# Designing a nanobody against an Alcanivorax DNA-binding protein

The target is a DNA-binding protein from Alcanivorax, possibly a single domain of it: MALLLKGNVLGYKKVARTNNKTGEVIEQHYVGIQVPKENGYDGEAITYDIRISKQLFSEGLAAHYEKFKGQEVYVPVFPSVWKGEKSAGINWFFSGDGKPKGVKA

Starting nanobody, numbered sequentially along the chain: QVKLQESGGGLVQPGGSLRLSCASSVPISSFSSMGWYRQAPGKQRELVAGINSAGNINYADSVKGRFTISRDDAKNTVFLQMNSLTTEDTAVYYCNADRLSYEGYGDYWGQGTQVTVSS

A model of the two together, with the target as the first chain:
């Protein structure tokens, strides 16, 4: 069973990161999903960066989401917990084929 | 059934202009996204321009500043204004529409219209 994240599609972004051990630059691909912040100011939102796997990127998932920029969708996701020396957090990934569902019946 | 019909293709000289139209048999407000793709002989189909129901517009880098996508909901029509055409723009141009719903995804295509840029 997949979790569905409901939010507005912000679009695709590519982020270059440097591996601290090797100096190698690694490109990471994301879709941004914007969700209204509970108990926030009017218009305040939280952004979720959903990581696109190499395989899903090669299958065109980034371009697919770009078509729905500015629209509210359901996104199939799963969380992966990470823990570093001084922090912890959640990486969000697409589950299944990653394709969005419409929010209206 | 959804039908998309392209028109406005033809032969034009380099530097010229053409305007493509895509007429829909259903209200275009029913689509989540519409756009134009093109396919040159021996090449893969590529996105040219898209416009969605939220008003977001997207262009391929190769056409930015030269092409303009627009829609007229009252006429159920999407347009592609193509200016400063080059021979590299020669292709069959296809209209596409996508529909997202909770239950499914619809993907609709026209039959295409030929654009030829030649001296």

None of these binders has been made or assayed, so all structures and binding effects are predictions.

## The binder loops around target Phe68

Step 1 introduces p.Leu100Trp in the binder's CDR3, and the variant ranks far worse. In the parent sequence, Leu100 rests against target Phe68 and Pro100, a hydrophobic patch well suited to an aliphatic side chain. With tryptophan, the binder has no reliable placement on the target. The rigid indole is probably too large for this spot.

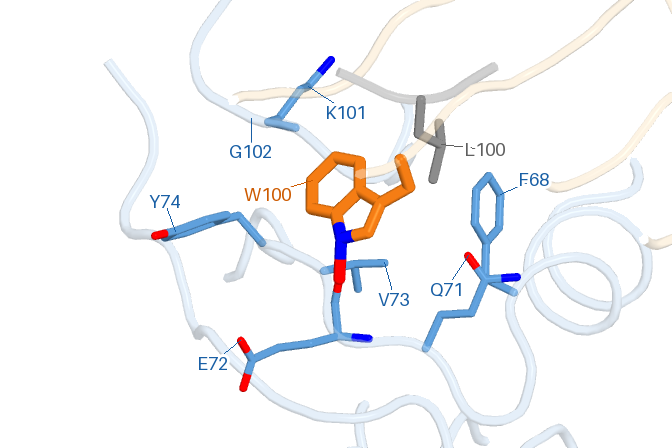
Close-up of p.Leu100Trp near target Phe68, Val73 and Gly102, with the old side chain in gray, the new one in orange and target residues in blue. Here and below, any dashes link polar atoms that lie close in one sampled model; the text follows the consensus of the predictions, so the two can differ.

Step 2 combines p.Asn52Ser in CDR2 with p.Leu100Phe, and is predicted to bind much more weakly. Binder Asn52 normally hydrogen bonds to the backbone of target Lys67 and Lys69, which a shorter serine may not reach. Phenylalanine could also crowd position 100. The variant's binding mode is uncertain, and either mutation could be responsible.

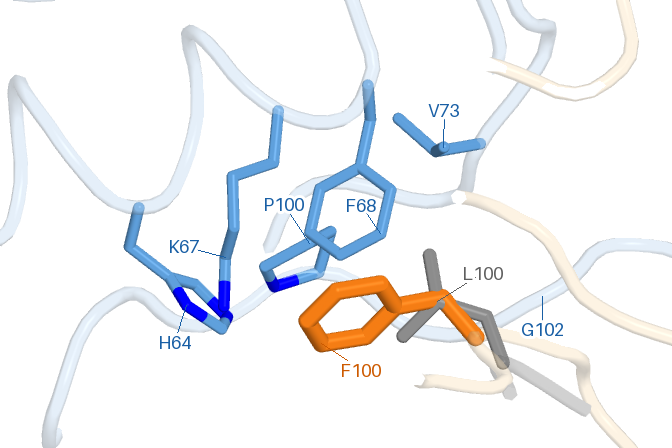
The p.Leu100Phe site beside target Phe68 and Pro100, with the variant overlaid on the parent's pose.

In step 3, p.Ser32Val in CDR1 and p.Asn56Gln in CDR2 together are predicted to be strongly deleterious. Binder Ser32 touches target Phe68 and makes a backbone hydrogen bond to target Gln71, while binder Asn56 lies against target Lys69. Both replacements add only modest bulk, yet no dependable complex emerges, and the contacts do not reveal why.

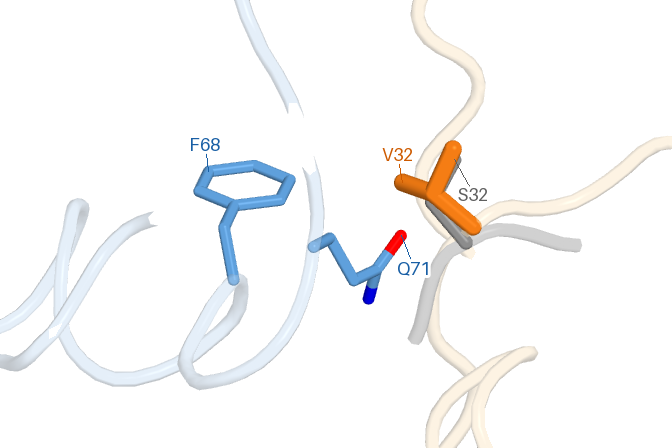
The p.Ser32Val site with target Phe68 and Gln71.

Step 4 tries p.Ser33Phe with p.Leu100Glu, and the modelled interface deteriorates sharply. Binder Ser33 sits against target Lys67, where a ring may not fit, and glutamate would bring a charge to the hydrophobic patch at target Phe68. Both explanations are plausible, but the variant cannot be placed well enough to choose between them.

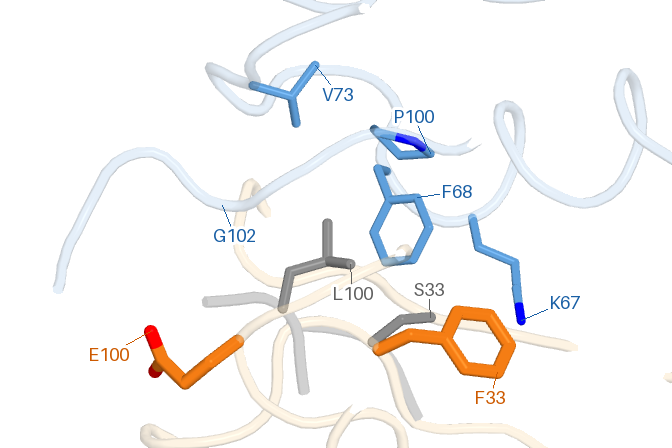
Mutations p.Ser33Phe and p.Leu100Glu near target Lys67, Phe68 and Pro100, overlaid on the parent's pose.

With p.Ser32Pro and p.Ser53Asp, step 5 ranks worse. Binder Pro32 preserves the serine's contacts, but Asp53 only grazes target Gln71, to which Ser53 was hydrogen bonded. Binder Tyr102 also loses its backbone bond to target Gly102. New contacts, including a hydrogen bond from binder Tyr37 to target Lys67, apparently do not compensate. The starting design remains the parent sequence.

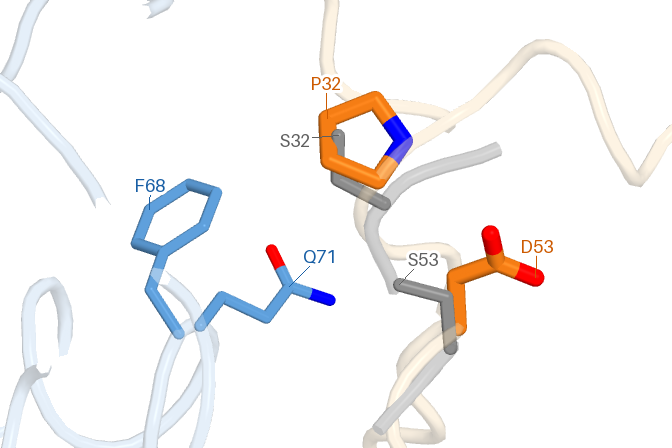
Mutations p.Ser32Pro and p.Ser53Asp beside target Phe68 and Gln71.

## CDR3 and the target's C-terminal segment

Step 6 makes p.Glu103Leu and p.Gly104Ser, and the modelled interface improves. Neither original residue had a lasting contact with the target. Binder Leu103 now leans on target Tyr74, and both new residues form backbone hydrogen bonds with the backbone of target Gly102, so the Tyr74 contact and a Gly102 bond pass from binder Tyr102 to its neighbors. Framework residues Tyr37 and Leu47 of the binder engage target Lys67, although binder Ser53 loses its bond to target Gln71.

Leucine is a natural partner for an aromatic ring, and serine may steady the loop because it is less flexible than glycine. Their contributions cannot be separated, and both enter the parent sequence.

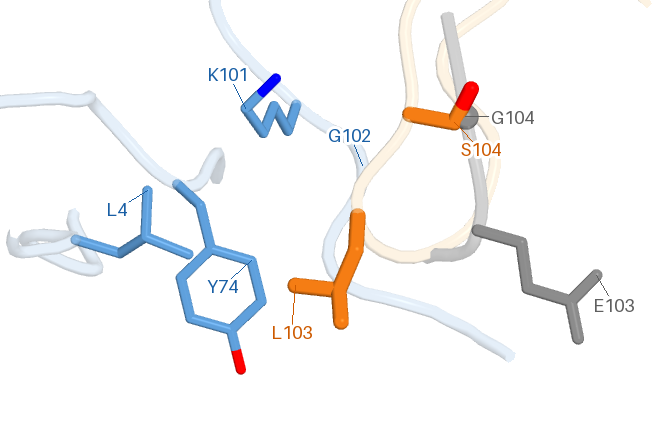
Mutations p.Glu103Leu and p.Gly104Ser near target Tyr74 and Gly102, with the old binder overlaid on the new pose.

Step 7, p.Leu103Ile, is predicted to be neutral. Isoleucine keeps both the contact with target Tyr74 and the backbone bond to target Gly102, and small contact gains elsewhere make no apparent difference. The site seems to accept either branching pattern in a hydrophobic side chain of this size. Leucine stays.

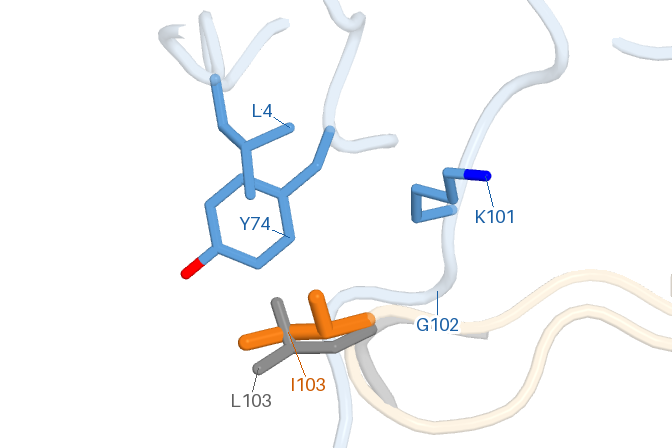
The p.Leu103Ile site with target Leu4, Tyr74 and Gly102.

For step 8, the mutations are p.Asn52Thr and p.Tyr102Phe, and predicted binding is far weaker. Binder Asn52 had been touching target Gln71 as well as making its hydrogen bonds, while binder Tyr102 lay along target Val103, Lys104 and Ala105. The variant has no trustworthy binding mode. As in step 2, losing the asparagine's amide is a reasonable suspect, but the missing tyrosine hydroxyl cannot be ruled out.

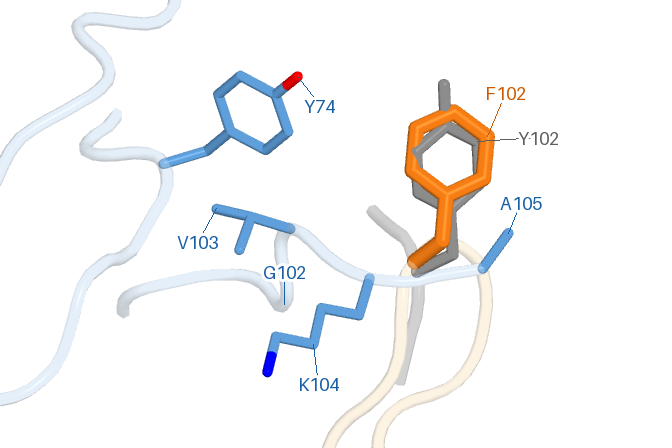
The p.Tyr102Phe site along target Val103, Lys104 and Ala105, overlaid on the parent's pose.

Step 9 pairs p.Ser53Asp with p.Ser104Asn and ranks much worse, with the binder's position left unresolved. In the parent sequence, Ser53 only brushes target Gln71, and Ser104 bonds to target Gly102 through its backbone. Neither contact obviously requires serine, so they offer little explanation. Aspartate at binder position 53 has now appeared in two unfavorable pairs, though never alone.

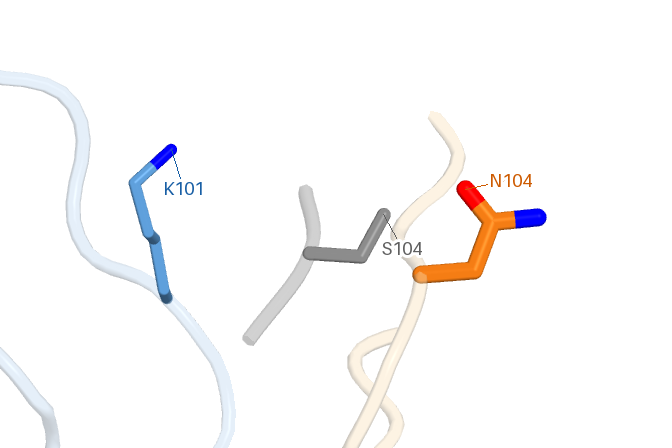
The p.Ser104Asn site near target Lys101, overlaid on the parent's pose.

## The target helix and its neighboring loops

Step 10 brings p.Asn58Phe to CDR2, and this variant is predicted to bind more tightly. Binder residue 58 contacts target Glu66 both before and after, so no new partner explains the gain. The ring may cover the aliphatic part of the glutamate better than a small amide does. Here the credit belongs to a single mutation, and Phe58 is carried forward.

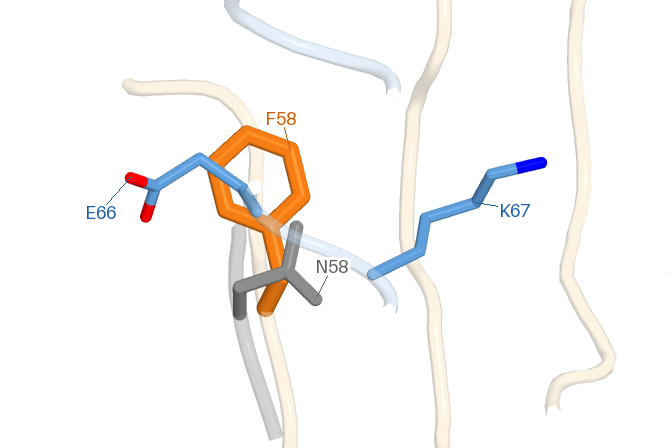
The p.Asn58Phe site beside target Glu66 and Lys67.

In step 11, p.Ser101Gly with p.Tyr105Ser leaves the ranking essentially unchanged. Binder Gly101 maintains the backbone bond to target Gly102, which needs no side chain. Binder Tyr105 had rested against target His64 and Lys99, whereas serine just reaches target Pro100. The tyrosine's contacts may be dispensable, unless the glycine offsets their loss. The pair is not kept.

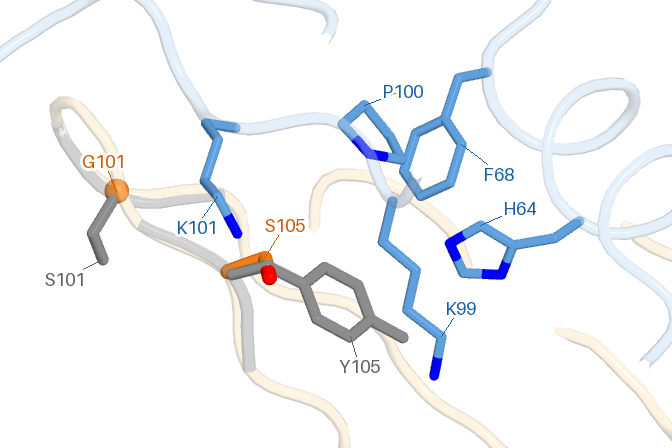
Mutations p.Ser101Gly and p.Tyr105Ser with target His64, Lys99, Pro100 and Lys101.

Step 12 applies p.Leu100Lys and p.Leu103Trp, and the modelled interface deteriorates severely. The parent's leucines cover target Phe68, Pro100 and Tyr74, but the variant finds no convincing position on the target. A charge at the first site or excess bulk at the second could each disturb the way CDR3 lies.

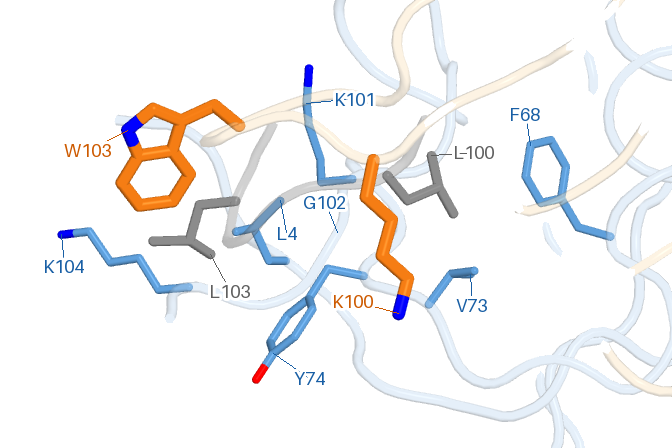
Mutations p.Leu100Lys and p.Leu103Trp near target Phe68, Tyr74 and Gly102.

Step 13, p.Phe58Leu plus p.Asp98Arg, is predicted to be highly deleterious. Binder Asp98 had formed a salt bridge with target Lys67 and touched target Phe68. The variant docks differently: its Arg98 pairs with target Glu72 and hydrogen bonds to target Asn8, while its Leu58 leaves target Glu66 for Phe68, Gln71 and Val103. Putting a positive charge opposite Lys67 probably disfavors the original arrangement, although the loss of binder Phe58 may contribute.

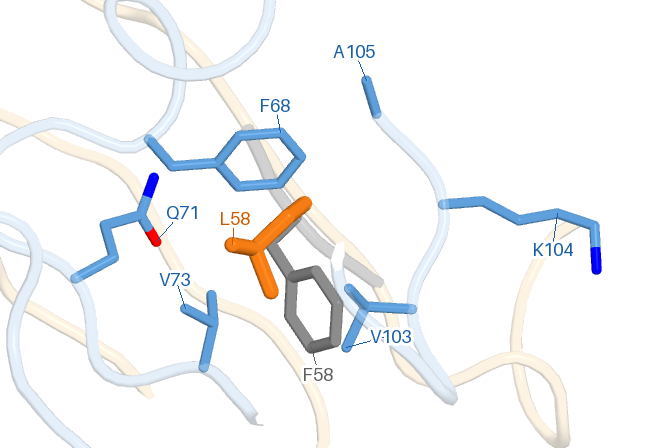
The p.Phe58Leu site near target Phe68, Gln71 and Val103, with the old binder overlaid on the new pose.

The mutations in step 14 are p.Ser33Tyr and p.Leu103Tyr, and the result ranks far worse. Binder Tyr33 still touches target Lys67 but lacks the serine's hydrogen bond to that residue's backbone. Binder Tyr103 keeps its bond to target Gly102 but trades target Tyr74 for Leu4. Despite some new CDR2 contacts, binder Tyr37 and Leu47 both disengage from the target helix. This suggests that one or both rings push the framework away.

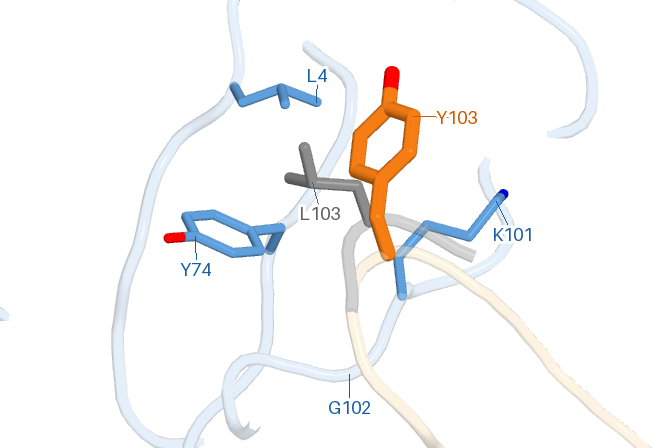
The p.Leu103Tyr site with target Leu4, Tyr74 and Gly102.

Step 15 tests p.Leu100Thr with p.Ser101Asp, and predicted binding is about the same. Binder Thr100 holds on to target Phe68 while exchanging target Pro100 for Lys101, and binder Asp101 retains the backbone bond to target Gly102. Binder Ser53 regains its hydrogen bond as Ser33 loses one. A compact, uncharged residue thus seems sufficient at binder position 100, at least in this pair. The parent sequence is unchanged.

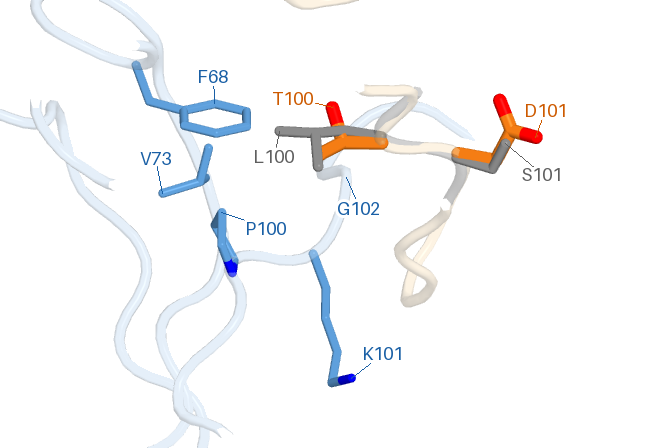
Mutations p.Leu100Thr and p.Ser101Asp near target Phe68, Pro100, Lys101 and Gly102.

In step 16, p.Asn96Arg at the base of CDR3 is predicted to weaken binding greatly. Binder Asn96 hydrogen bonds to target Lys67, and with arginine there the complex can no longer be modelled with confidence. The likely cause is a long, positive side chain crowding and repelling the lysine, which also fits step 13.

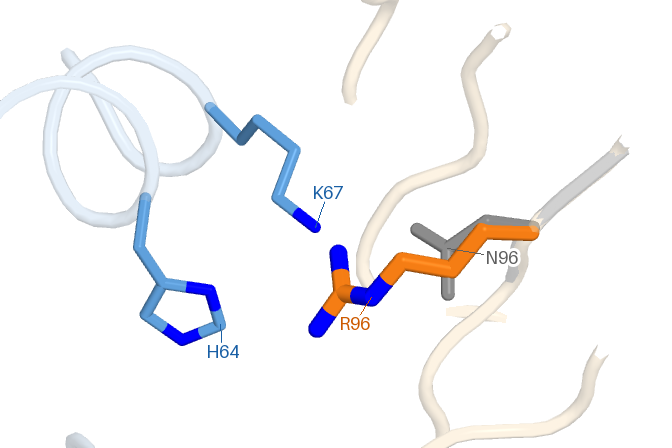
The p.Asn96Arg site near target His64 and Lys67, overlaid on the parent's pose.

## The contacts at target Gly70 and Tyr74

Step 17 joins p.Ala54Leu in CDR2 with p.Ser101Gly, and the variant ranks better. Binder Ala54 only skimmed target Lys69, Gly70 and Gln71, whereas leucine settles against Gly70 and Gln71. A target glycine leaves its backbone exposed, offering a surface that a longer side chain can cover. Binder Gly101 keeps its backbone bond, and Ser53 bonds to target Gln71 again. Binder Ser33 loses its hydrogen bond to target Lys67, and binder Asn56 no longer lies as closely against target Lys69.

The new contacts point toward the leucine, but it is never tried alone. Both mutations join the parent sequence.

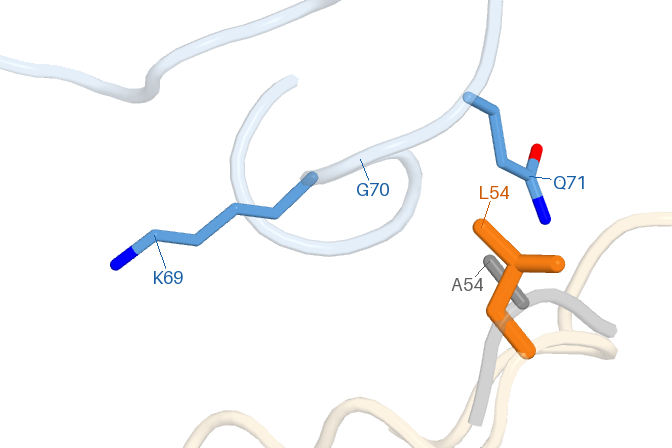
The p.Ala54Leu site beside target Lys69, Gly70 and Gln71.

Step 18 returns to p.Leu103Ile, and the modelled interface holds steady. Isoleucine again preserves the contact with target Tyr74 and the backbone bond to target Gly102. The two side chains look interchangeable in this background too, and leucine is retained.

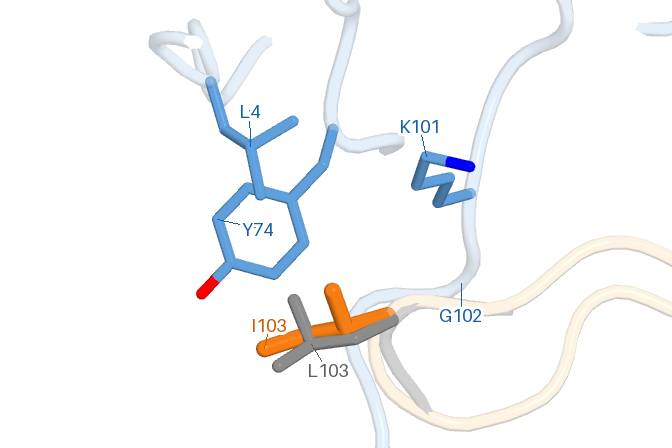
Mutation p.Leu103Ile near target Leu4, Tyr74 and Gly102.

## What this target wants from a binder

The best design is the one from step 17, carrying p.Ala54Leu, p.Asn58Phe, p.Ser101Gly, p.Glu103Leu and p.Gly104Ser. It ranks far better than the start, and its interface is predicted with confidence.

Final sequence: QVKLQESGGGLVQPGGSLRLSCASSVPISSFSSMGWYRQAPGKQRELVAGINSLGNIFYADSVKGRFTISRDDAKNTVFLQMNSLTTEDTAVYYCNADRLGYLSYGDYWGQGTQVTVSS

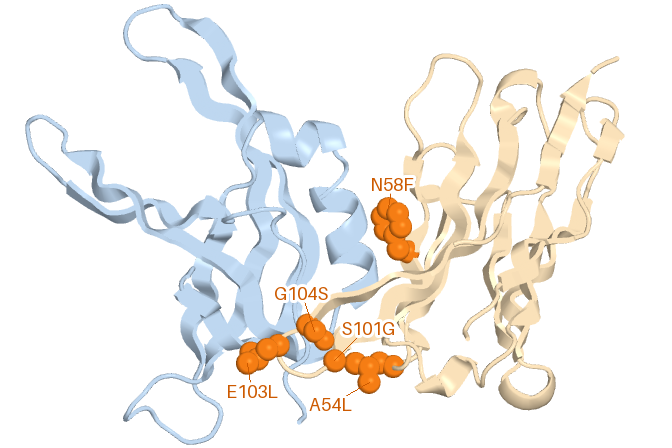
The whole final complex, with the target in pale blue, the binder in pale orange and the side chains that differ from the start as orange spheres.

The predictions favor surrounding target Lys67 with an acid and neutral hydrogen-bonding partners: binder Asp98, Asn96 and Tyr37. Binder Asn52 holds the neighboring target backbone and is worth preserving, though it was only replaced in pairs. In CDR2, the models also favor phenylalanine at 58 against target Glu66 and, less certainly, leucine at 54 over target Gly70.

In CDR3, they favor a compact, uncharged side chain at 100 against target Phe68, and leucine or isoleucine at 103 against target Tyr74. Binder residues 101, 103 and 104 hold target Gly102 through their backbones, and position 101 appears to tolerate serine, glycine or aspartate.

The clearest things to avoid are tryptophan at binder position 100 and arginine at 96, each predicted to be strongly deleterious alone. On the weaker evidence of paired mutations, the predictions also discourage arginine at 98, charges or phenylalanine at 100, aromatic rings at 33 and 103, and aspartate at 53.